# Refining a nanobody against a Bacteroides caccae ATPase

Target, a predicted AAA-ATPase from Bacteroides caccae, possibly a single domain: MEKLEKDWVKYPVLHLDLNTEKYDIPESLENKLNGALVEWEKMYGAESSGKSLAMRFEGIIKRACRQEGQRVVILVEEYDKPMLQAIGDDALQKSFRNTLEAFYGALKS

Starting nanobody, numbered sequentially rather than by an antibody scheme: QVQLVESGGGLVQAGGSLRLSCAASGRTFSIAIMGWFRQAPGKERDIVAAITWRRGSTYYADSVKGRFTISRDNAKNTVYLQMNSLKPEDTAVYYCNAMTFYPDSAKWDDSWGQGTQVTVSS

The two are predicted to dock like this:
């Protein structure tokens, strides 16, 4: 095996900062996630319409990986903020839990 | 699994103070939020206060703002509720709650303690 040159490898980073939104209705979380997806789609392309938030996220990850030749790093800041803000509202907390679990499920593909 | 043990409840006169403790054990590395809920007889369990584990951001129910303080000691996996200026309407069983997030399965889970009685006499 030939000696490999030692380089600093730069990974593509998808950064989601959940700190910038007030999470008081189900749409507030969904809109925040959609906004992030729209920005990432500008960078890595989009697929045809009609896909769920999770499907769009998965597609972005795959395209970023192909384009950069590296595994994608997902950085989520304040990941607990929607759940904290909903903690006194059982229905809202269940909604946010379902949305986040579905969205993060894209990371398993 | 996360197990939670509350302590510090008791009988106190109105205007008095109590400090509740909740020690977590088990898979504590997955804890995202800890909090205190309370339940008076015949009523639903209501949020009192919560704190995020990593950054220490807090939430307080309006009925306790300015009187109760939630805090944490991450090294001991313990959360505290300092209750000052207690009122008879604060009488309830207080339950510790931990919300955990498991990135590998993308699942949120809840753990609950057995509760500790707080009784505030007039």
């Amino acid at each position: 095996m030939e000696k490999l040159e030692k380089d600093w490898v730069k990974y593509p980073v998808l950064h989601l900062d959940l700190n910038t939104e007030k999470y008081d209705i189900p749409e507030s979380l969904e809109n925040k996630l959609n906004g992030a997806l729209v920005e990432w789609e500008k960078m890595y392309g989009a697929e045809s319409s009609g896909k769920s938030l999770a499907m769009r996220f998965e597609g972005i990850i795959k395209r970023a990986c192909r384009q950069e030749g590296q595994r994608v790093v997902i950085l989520v800041e304040e990941y607990d903020k929607p759940m904290l803000q909903a903690i006194g509202d059982d229905a809202l907390q269940k909604s946010f839990r379902n949305t986040l679990e579905a969205f993060y499920g894209a990371l398993k593909s | 699994q996360v197990q939670l043990v509350e302590s510090g409840g008791g009988l106190v006169q109105a205007g008095g103070s109590l400090r509740l403790s909740c020690a977590a054990s088990g898979r504590t590395f997955s804890i995202a939020i800890m909090g205190w809920f309370r339940q008076a007889p015949g009523k639903e369990r209501d949020i009192v206060a919560a704190i995020t584990w990593r950054r220490g951001s807090t939430y307080y129910a309006d009925s306790v703002k300015g009187r109760f303080t939630i805090s944490r000691d991450n090294a001991k996996n313990t959360v505290y509720l300092q209750m000052n200026s207690l009122k008879p309407e604060d009488t309830a069983v207080y339950y510790c709650n931990a919300m955990t997030f498991y990135p590998d399965s993308a699942k949120w889970d809840d753990s609950w303690g057995q509760g500790t009685q707080v009784t505030v006499s007039s």

All structures and binding effects here come from computer prediction, not laboratory measurement.

## Step 1

Q: Binder Thr58 in CDR2 has no steady target contact, while Met99 in CDR3 rests against target Met83 and Gln93. Is changing threonine 58 to methionine and methionine 99 to asparagine expected to increase affinity?

A: No change is expected, so the starting nanobody remains the working design. Met58 finds no steady partner. Asn99 gives up the packing but hydrogen-bonds to target Gln93, perhaps an even trade.

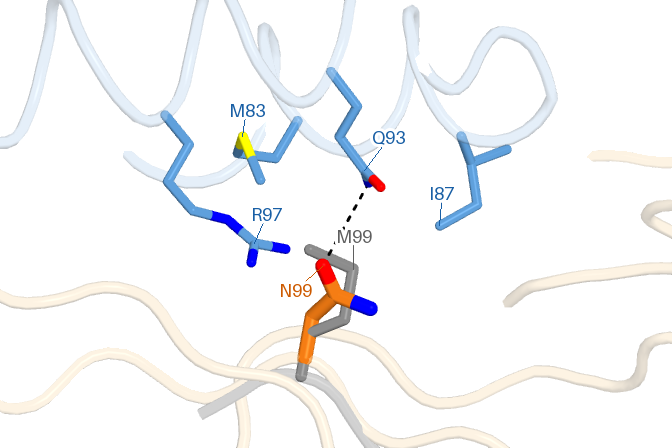
Methionine 99 to asparagine near target Met83 and Gln93, with the old side chain gray, the new one orange and target residues blue. Only one of the repeated predictions is pictured each time, with dashes for its possible hydrogen bonds; a bond that most other predictions lack is treated as absent in the text.

## Step 2

Q: In CDR3, Pro103 makes no lasting contact and Asp104 grazes target Lys108. Is a variant changing proline 103 to tryptophan and aspartate 104 to glutamine worth synthesizing for tighter binding?

A: Likely so: predicted binding improves, and both replacements enter the working design. Trp103 lies against target Tyr79, Tyr104 and Leu107, while Gln104 stays peripheral. Covering that hydrophobic patch is a plausible cause, though the replacements are not tested separately.

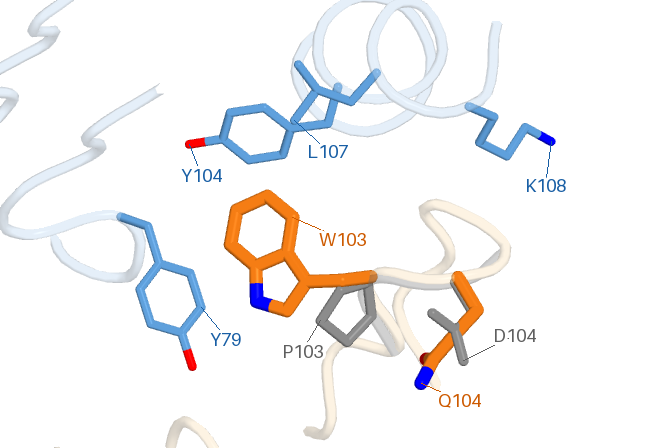
Proline 103 to tryptophan and aspartate 104 to glutamine, with target Tyr79, Tyr104, Leu107 and Lys108.

## Step 3

Q: In CDR2, Arg55 forms a salt bridge with target Glu78, and Tyr59 touches target Leu84 and Ile87. In CDR3, Met99 meets target Met83 and Ser105 skims target Lys108. Determine whether binding rises after changing arginine 55 to glutamate, tyrosine 59 to glycine, methionine 99 to aspartate and serine 105 to leucine.

A: No, predicted binding falls sharply, and the variant is dropped. It cannot be placed reliably on the target. Like charges facing target Glu78 and lost hydrophobic packing could both contribute.

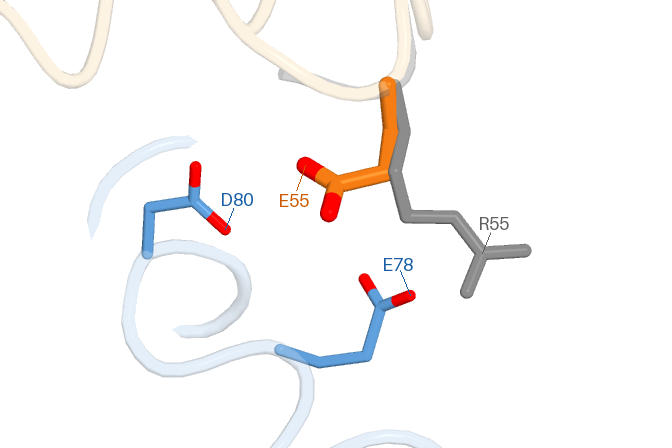
Arginine 55 to glutamate near target Glu78 and Asp80, with the variant overlaid on the earlier design's pose.

## Step 4

Q: Ile33 in CDR1 contacts target Asp80, Met83 and Leu84, and Thr58 brushes target Leu84. In CDR3, Phe101 meets target Tyr79 and Tyr104, and Lys107 pairs with target Glu101. Claim: changing isoleucine 33 to leucine, threonine 58 to valine, phenylalanine 101 to isoleucine and lysine 107 to glutamate beats the working design. Agree or disagree?

A: Disagree; it is predicted to bind far worse. Leu33 keeps only target Met83, Ile101 keeps only target Tyr79, and Val58 remains marginal. Glu107 loses the salt bridge and puts acid near acid. These losses probably add up.

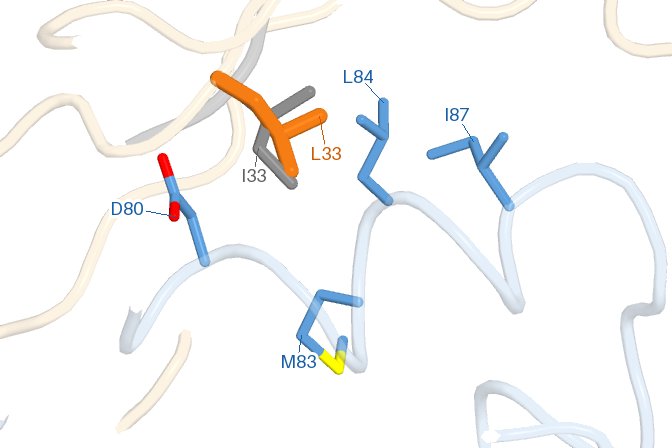
Isoleucine 33 to leucine, with target Asp80, Met83, Leu84 and Ile87.

## Step 5

Q: Binder Tyr59 covers target Leu84 and Ile87, and Phe101 contacts target Tyr79 and Tyr104. Is changing tyrosine 59 to arginine and phenylalanine 101 to serine expected to increase affinity?

A: No; a large decrease is expected. Arg59 hydrogen-bonds to the backbone of target Gln85 but leaves Ile87. Ser101 loses target Tyr104, Trp103 loses target Tyr79, and Lys107's salt bridge breaks. Removing the phenyl ring may loosen CDR3, though Arg59 could share the blame.

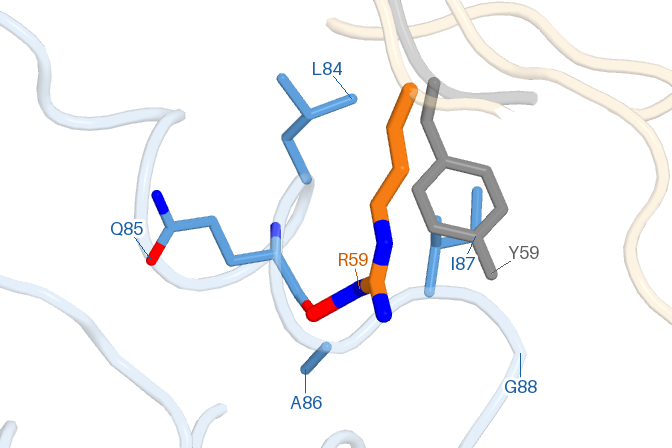
Tyrosine 59 to arginine, with target Leu84, Gln85 and Ile87.

## Step 6

Q: Binder Phe101 sits against the rings of target Tyr79 and Tyr104. Is the phenylalanine 101 to tyrosine variant worth synthesizing?

A: No, it is predicted to bind worse. Tyr101 keeps target Tyr104 but loses Tyr79, and binder Ala106 slips off target Tyr104. The added hydroxyl seems to fit poorly in this aromatic cluster.

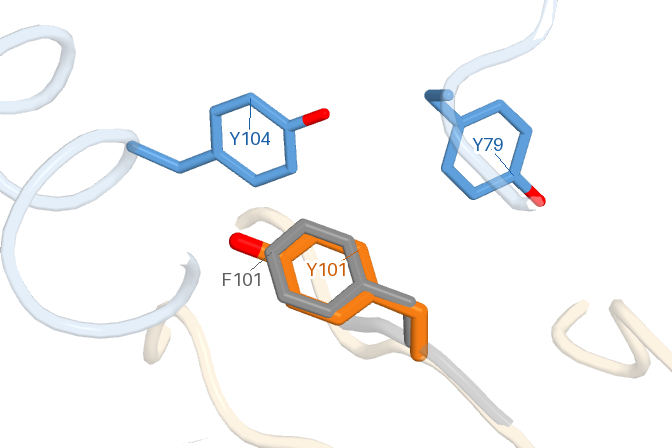
Phenylalanine 101 to tyrosine, with target Tyr79 and Tyr104.

## Step 7

Q: Binder Gln104 only grazes target Lys108. Determine whether binding rises after changing glutamine 104 to glycine.

A: No, predicted binding stays flat, and Gln104 is retained. Glycine is just as peripheral, suggesting that this side chain contributes little. Framework residues Phe37 and Ile47 lose contact with target Ile87 and Gly88, respectively, at no evident cost.

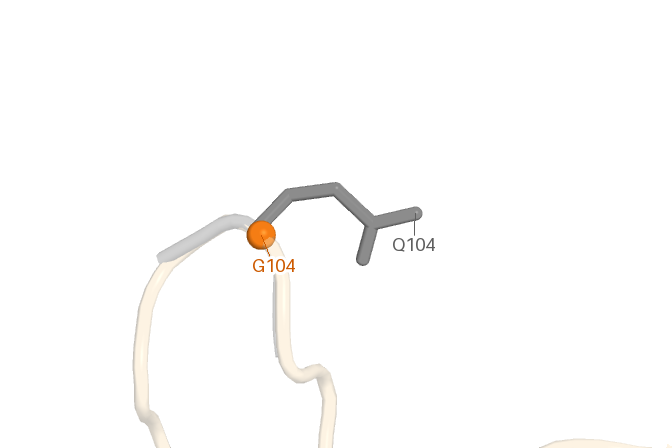
Glutamine 104 to glycine, with no target residue near enough to draw.

## Step 8

Q: Binder Tyr59 leans on target Leu84 and Ile87. Claim: changing tyrosine 59 to phenylalanine makes a better binder. Agree or disagree?

A: Disagree; the two are predicted to be about equal, so Tyr59 stays. Phe59 keeps the same partners, and the hydroxyl appears dispensable against these nonpolar side chains.

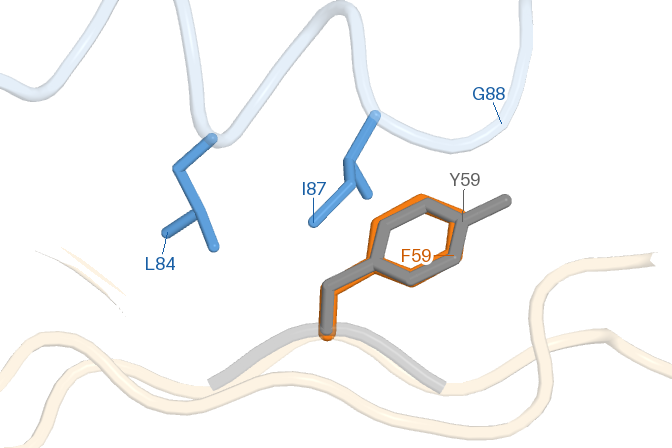
Tyrosine 59 to phenylalanine, with target Leu84, Ile87 and Gly88.

## Step 9

Q: With binder Tyr59 still against target Leu84 and Ile87, is changing tyrosine 59 to glycine expected to increase affinity?

A: No; a decrease is expected. Gly59 has no steady contact, and binder Ala50's new contact with target Ile87 does not make up for it. Glycine probably leaves hydrophobic surface uncovered, and may also make the backbone too flexible.

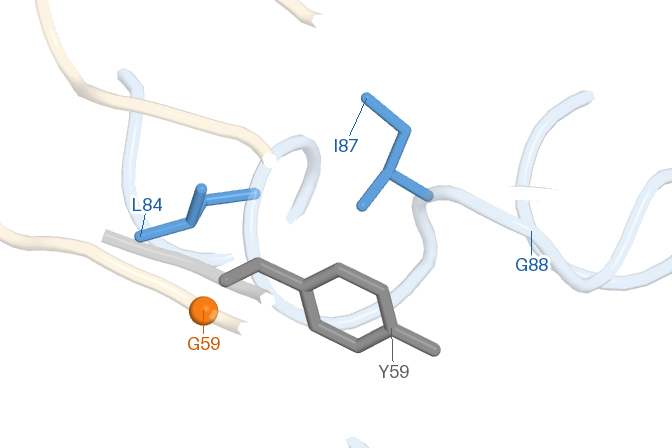
Tyrosine 59 to glycine, with target Leu84, Ile87 and Gly88.

## Step 10

Q: Binder Met99 touches target Met83, and Trp103 covers target Tyr79, Tyr104 and Leu107. Gln104 and Asp109 skim target Lys108 and Arg97, respectively. Is a variant changing methionine 99 to leucine, tryptophan 103 to phenylalanine, glutamine 104 to aspartate and aspartate 109 to glycine worth synthesizing?

A: No, it is predicted to bind far worse. No dependable binding position emerges, so contacts cannot explain the result. The smaller ring at 103 and a more flexible CDR3 are both possible causes.

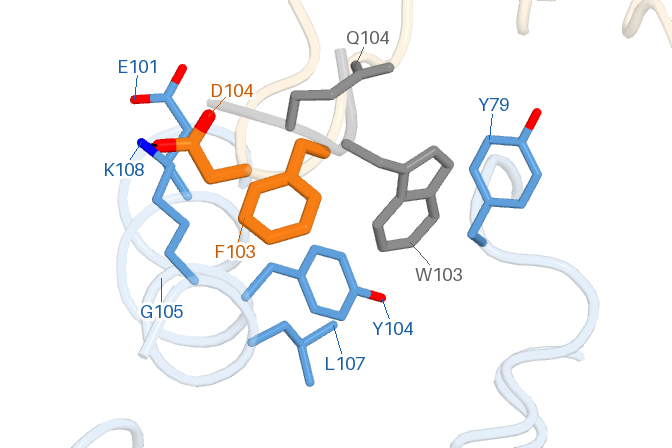
Tryptophan 103 to phenylalanine and glutamine 104 to aspartate, with target Tyr79, Tyr104, Leu107 and Lys108.

## Step 11

Q: Binder Ile33 nestles against target Asp80, Met83 and Leu84. Determine whether binding rises after changing isoleucine 33 to tyrosine.

A: Yes, predicted binding rises, and Tyr33 joins the working design. It leaves target Asp80 but keeps Met83 and Leu84, reaches Ile87 and hydrogen-bonds to Gln93. Binder Ala32 and Trp108 now touch target Asp80. Tyrosine seems to suit this spot by offering a ring to the hydrophobic surface and a hydroxyl to its polar edge.

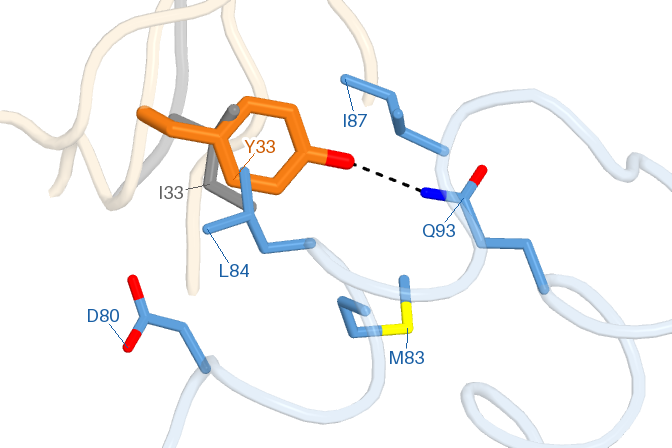
Isoleucine 33 to tyrosine, with target Met83, Leu84, Ile87 and Gln93.

## Step 12

Q: Binder Tyr59 now rests on target Ile87. Claim: changing tyrosine 59 to leucine improves on the working design. Agree or disagree?

A: Disagree; predicted binding is about equal, and Tyr59 stays. Leu59 only brushes target Leu84. With Tyr33 also covering target Ile87, a ring at 59 may be unnecessary.

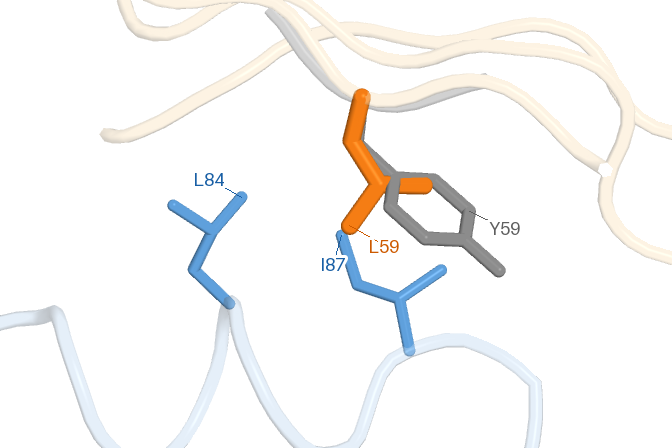
Tyrosine 59 to leucine, with target Leu84 and Ile87.

## Step 13

Q: Phe29 in CDR1 has no steady target partner, and Gln104 grazes target Lys108. Is changing phenylalanine 29 to aspartate and glutamine 104 to asparagine expected to increase affinity?

A: No change is expected, and the pair is set aside. Asp29 makes no lasting contact and Asn104 remains at the fringe, which probably explains the lack of effect.

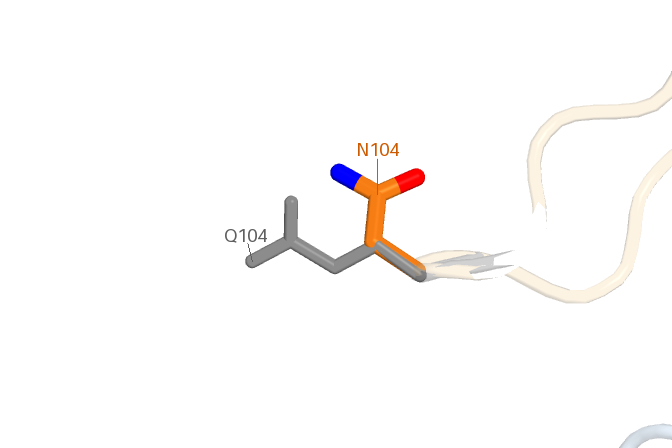
Glutamine 104 to asparagine, with no target residue within drawing range.

## Step 14

Q: Binder Tyr33 bonds to target Gln93, Trp103 covers the patch around target Tyr104, and Lys107 pairs with target Glu101. Trp108 spans target Tyr79, Asp80, Met83, Arg97, Leu100 and Glu101, with backbone hydrogen bonds to Arg97 and Glu101. Is a variant changing tyrosine 33 to isoleucine, tryptophan 103 to tyrosine, lysine 107 to arginine and tryptophan 108 to phenylalanine worth synthesizing?

A: No, its predicted binding is far weaker. Ile33 loses target Ile87 and Gln93, Tyr103 holds only target Leu107, and Arg107 forms no salt bridge despite its charge. Phe108 loses target Tyr79, Asp80 and the bond to Arg97. Similar chemistry apparently cannot replace size and shape, though no single replacement can be blamed.

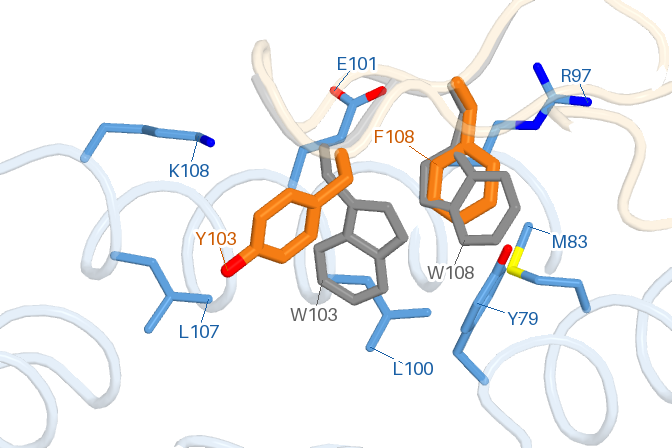
Tryptophan 108 to phenylalanine and tryptophan 103 to tyrosine, with target Tyr79, Met83, Arg97 and Leu107.

## Step 15

Q: Binder Tyr33 lies across target Met83, Leu84 and Ile87 and bonds to Gln93. Determine whether binding rises after changing tyrosine 33 to glutamine.

A: No, predicted binding falls. Gln33 keeps target Leu84 and hydrogen-bonds to the side chain and backbone of Asp80, but abandons Met83, Ile87 and Gln93. Binder Trp108 also loses its bond to target Arg97. The new polar contacts apparently do not repay what the tyrosine provided.

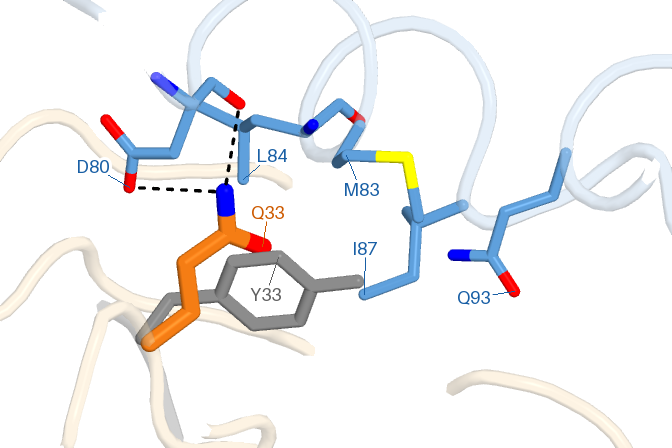
Tyrosine 33 to glutamine, with target Asp80, Met83, Leu84, Ile87 and Gln93.

## Step 16

Q: Binder Tyr59 contacts target Ile87. Claim: changing tyrosine 59 to methionine gives tighter binding. Agree or disagree?

A: Disagree; the prediction is about level, so Tyr59 remains. Met59 grazes target Ile87, while Tyr33 loses target Met83 and Asp110 loses its salt bridge to target Arg97. The contacts do not explain why this costs so little, but position 59 seems to accept various sizeable hydrophobic residues.

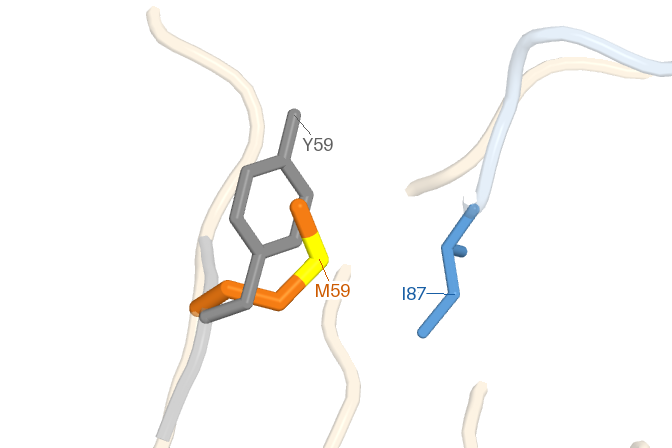
Tyrosine 59 to methionine, with target Ile87.

## Step 17

Q: Binder Phe29 lacks a steady contact, Gln104 and Ser105 skim target Lys108, and Asp109 skims target Arg97. Is changing phenylalanine 29 to aspartate, glutamine 104 to asparagine, serine 105 to threonine and aspartate 109 to glutamate expected to increase affinity?

A: Yes, an increase is expected, and all four enter the working design. None gains a firm contact. Elsewhere, Ala50 and Tyr59 gain target Ile87 and Gly88, respectively, while Tyr33 loses target Met83 and the framework leaves Ile87. These shifts offer no clear explanation. Since the first two replacements were neutral in step 13, Thr105 or Glu109 probably matters, perhaps by shaping CDR3.

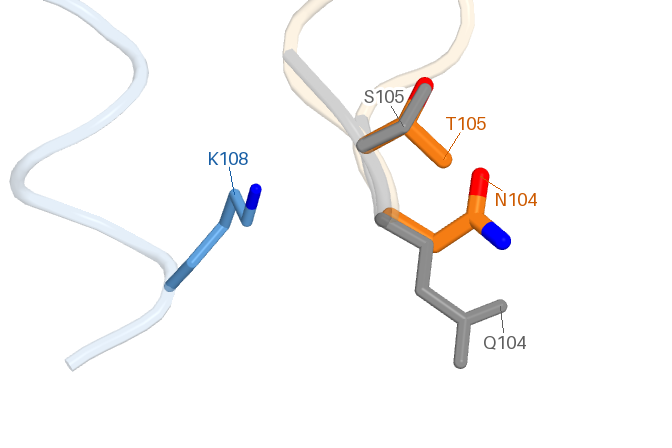
Serine 105 to threonine and glutamine 104 to asparagine, with target Lys108.

## Step 18

Q: Binder Tyr33 meets target Leu84, Ile87 and Gln93, and Trp103 covers target Val76, Tyr79, Tyr104 and Leu107. Is a variant changing tyrosine 33 to isoleucine and tryptophan 103 to leucine worth synthesizing?

A: No, it is predicted to bind far worse and is discarded. Ile33 returns to target Asp80, Met83 and Leu84, without the hydrogen bond. Leu103 only brushes target Leu107, and binder Arg54 loses a salt bridge to target Asp80. Both smaller side chains probably lack the necessary reach.

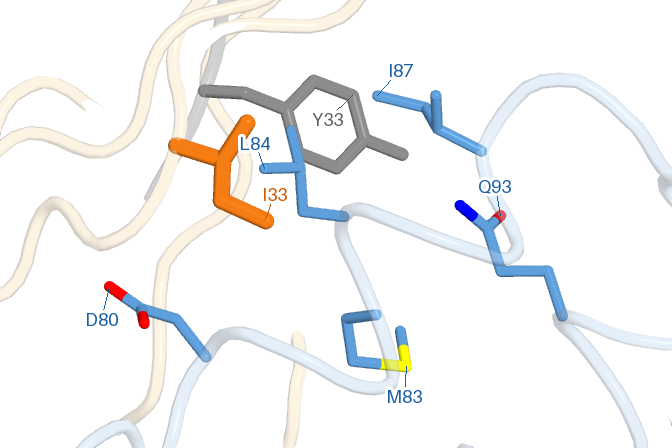
Tyrosine 33 to isoleucine, with target Asp80, Met83, Leu84, Ile87 and Gln93.

## What this target wants

The best design comes from step 17 and differs from the start by Asp29, Tyr33, Trp103, Asn104, Thr105 and Glu109. It is predicted to bind far better than the start, with a confidently modelled interface.

Final sequence: QVQLVESGGGLVQAGGSLRLSCAASGRTDSIAYMGWFRQAPGKERDIVAAITWRRGSTYYADSVKGRFTISRDNAKNTVYLQMNSLKPEDTAVYYCNAMTFYWNTAKWEDSWGQGTQVTVSS

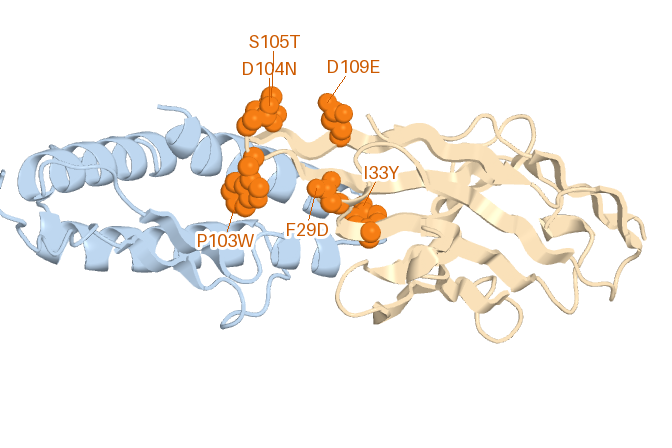
The whole final complex, with the target pale blue, the binder pale orange and side chains that differ from the start as orange spheres.

The predictions favor large aromatic side chains in CDR3, gathered around target Tyr79. Binder Phe101 and Trp103 also cover target Tyr104, with Trp103 extending to Val76 and Leu107. Binder Trp108 reaches target Met83 and Leu100 and makes backbone hydrogen bonds to Arg97 and Glu101.

At target Leu84 and Ile87, they favor tyrosine at binder position 33, where it can also bond to target Gln93, and a sizeable hydrophobic residue at 59. Binder position 104 tolerates glutamine, glycine or asparagine.

Complementary charges complete the modelled interface, though none is tested alone. Binder Arg54 pairs with target Glu78 and Asp80, Arg55 with target Glu78, Lys107 with target Glu101, and Asp110 with target Arg97.

The predictions argue against tyrosine at binder position 101, glutamine at 33 and glycine at 59. Shrinking Phe101, Trp103 or Trp108, or reversing the charge at 55 or 107, also looks risky, although that evidence comes only from combined replacements.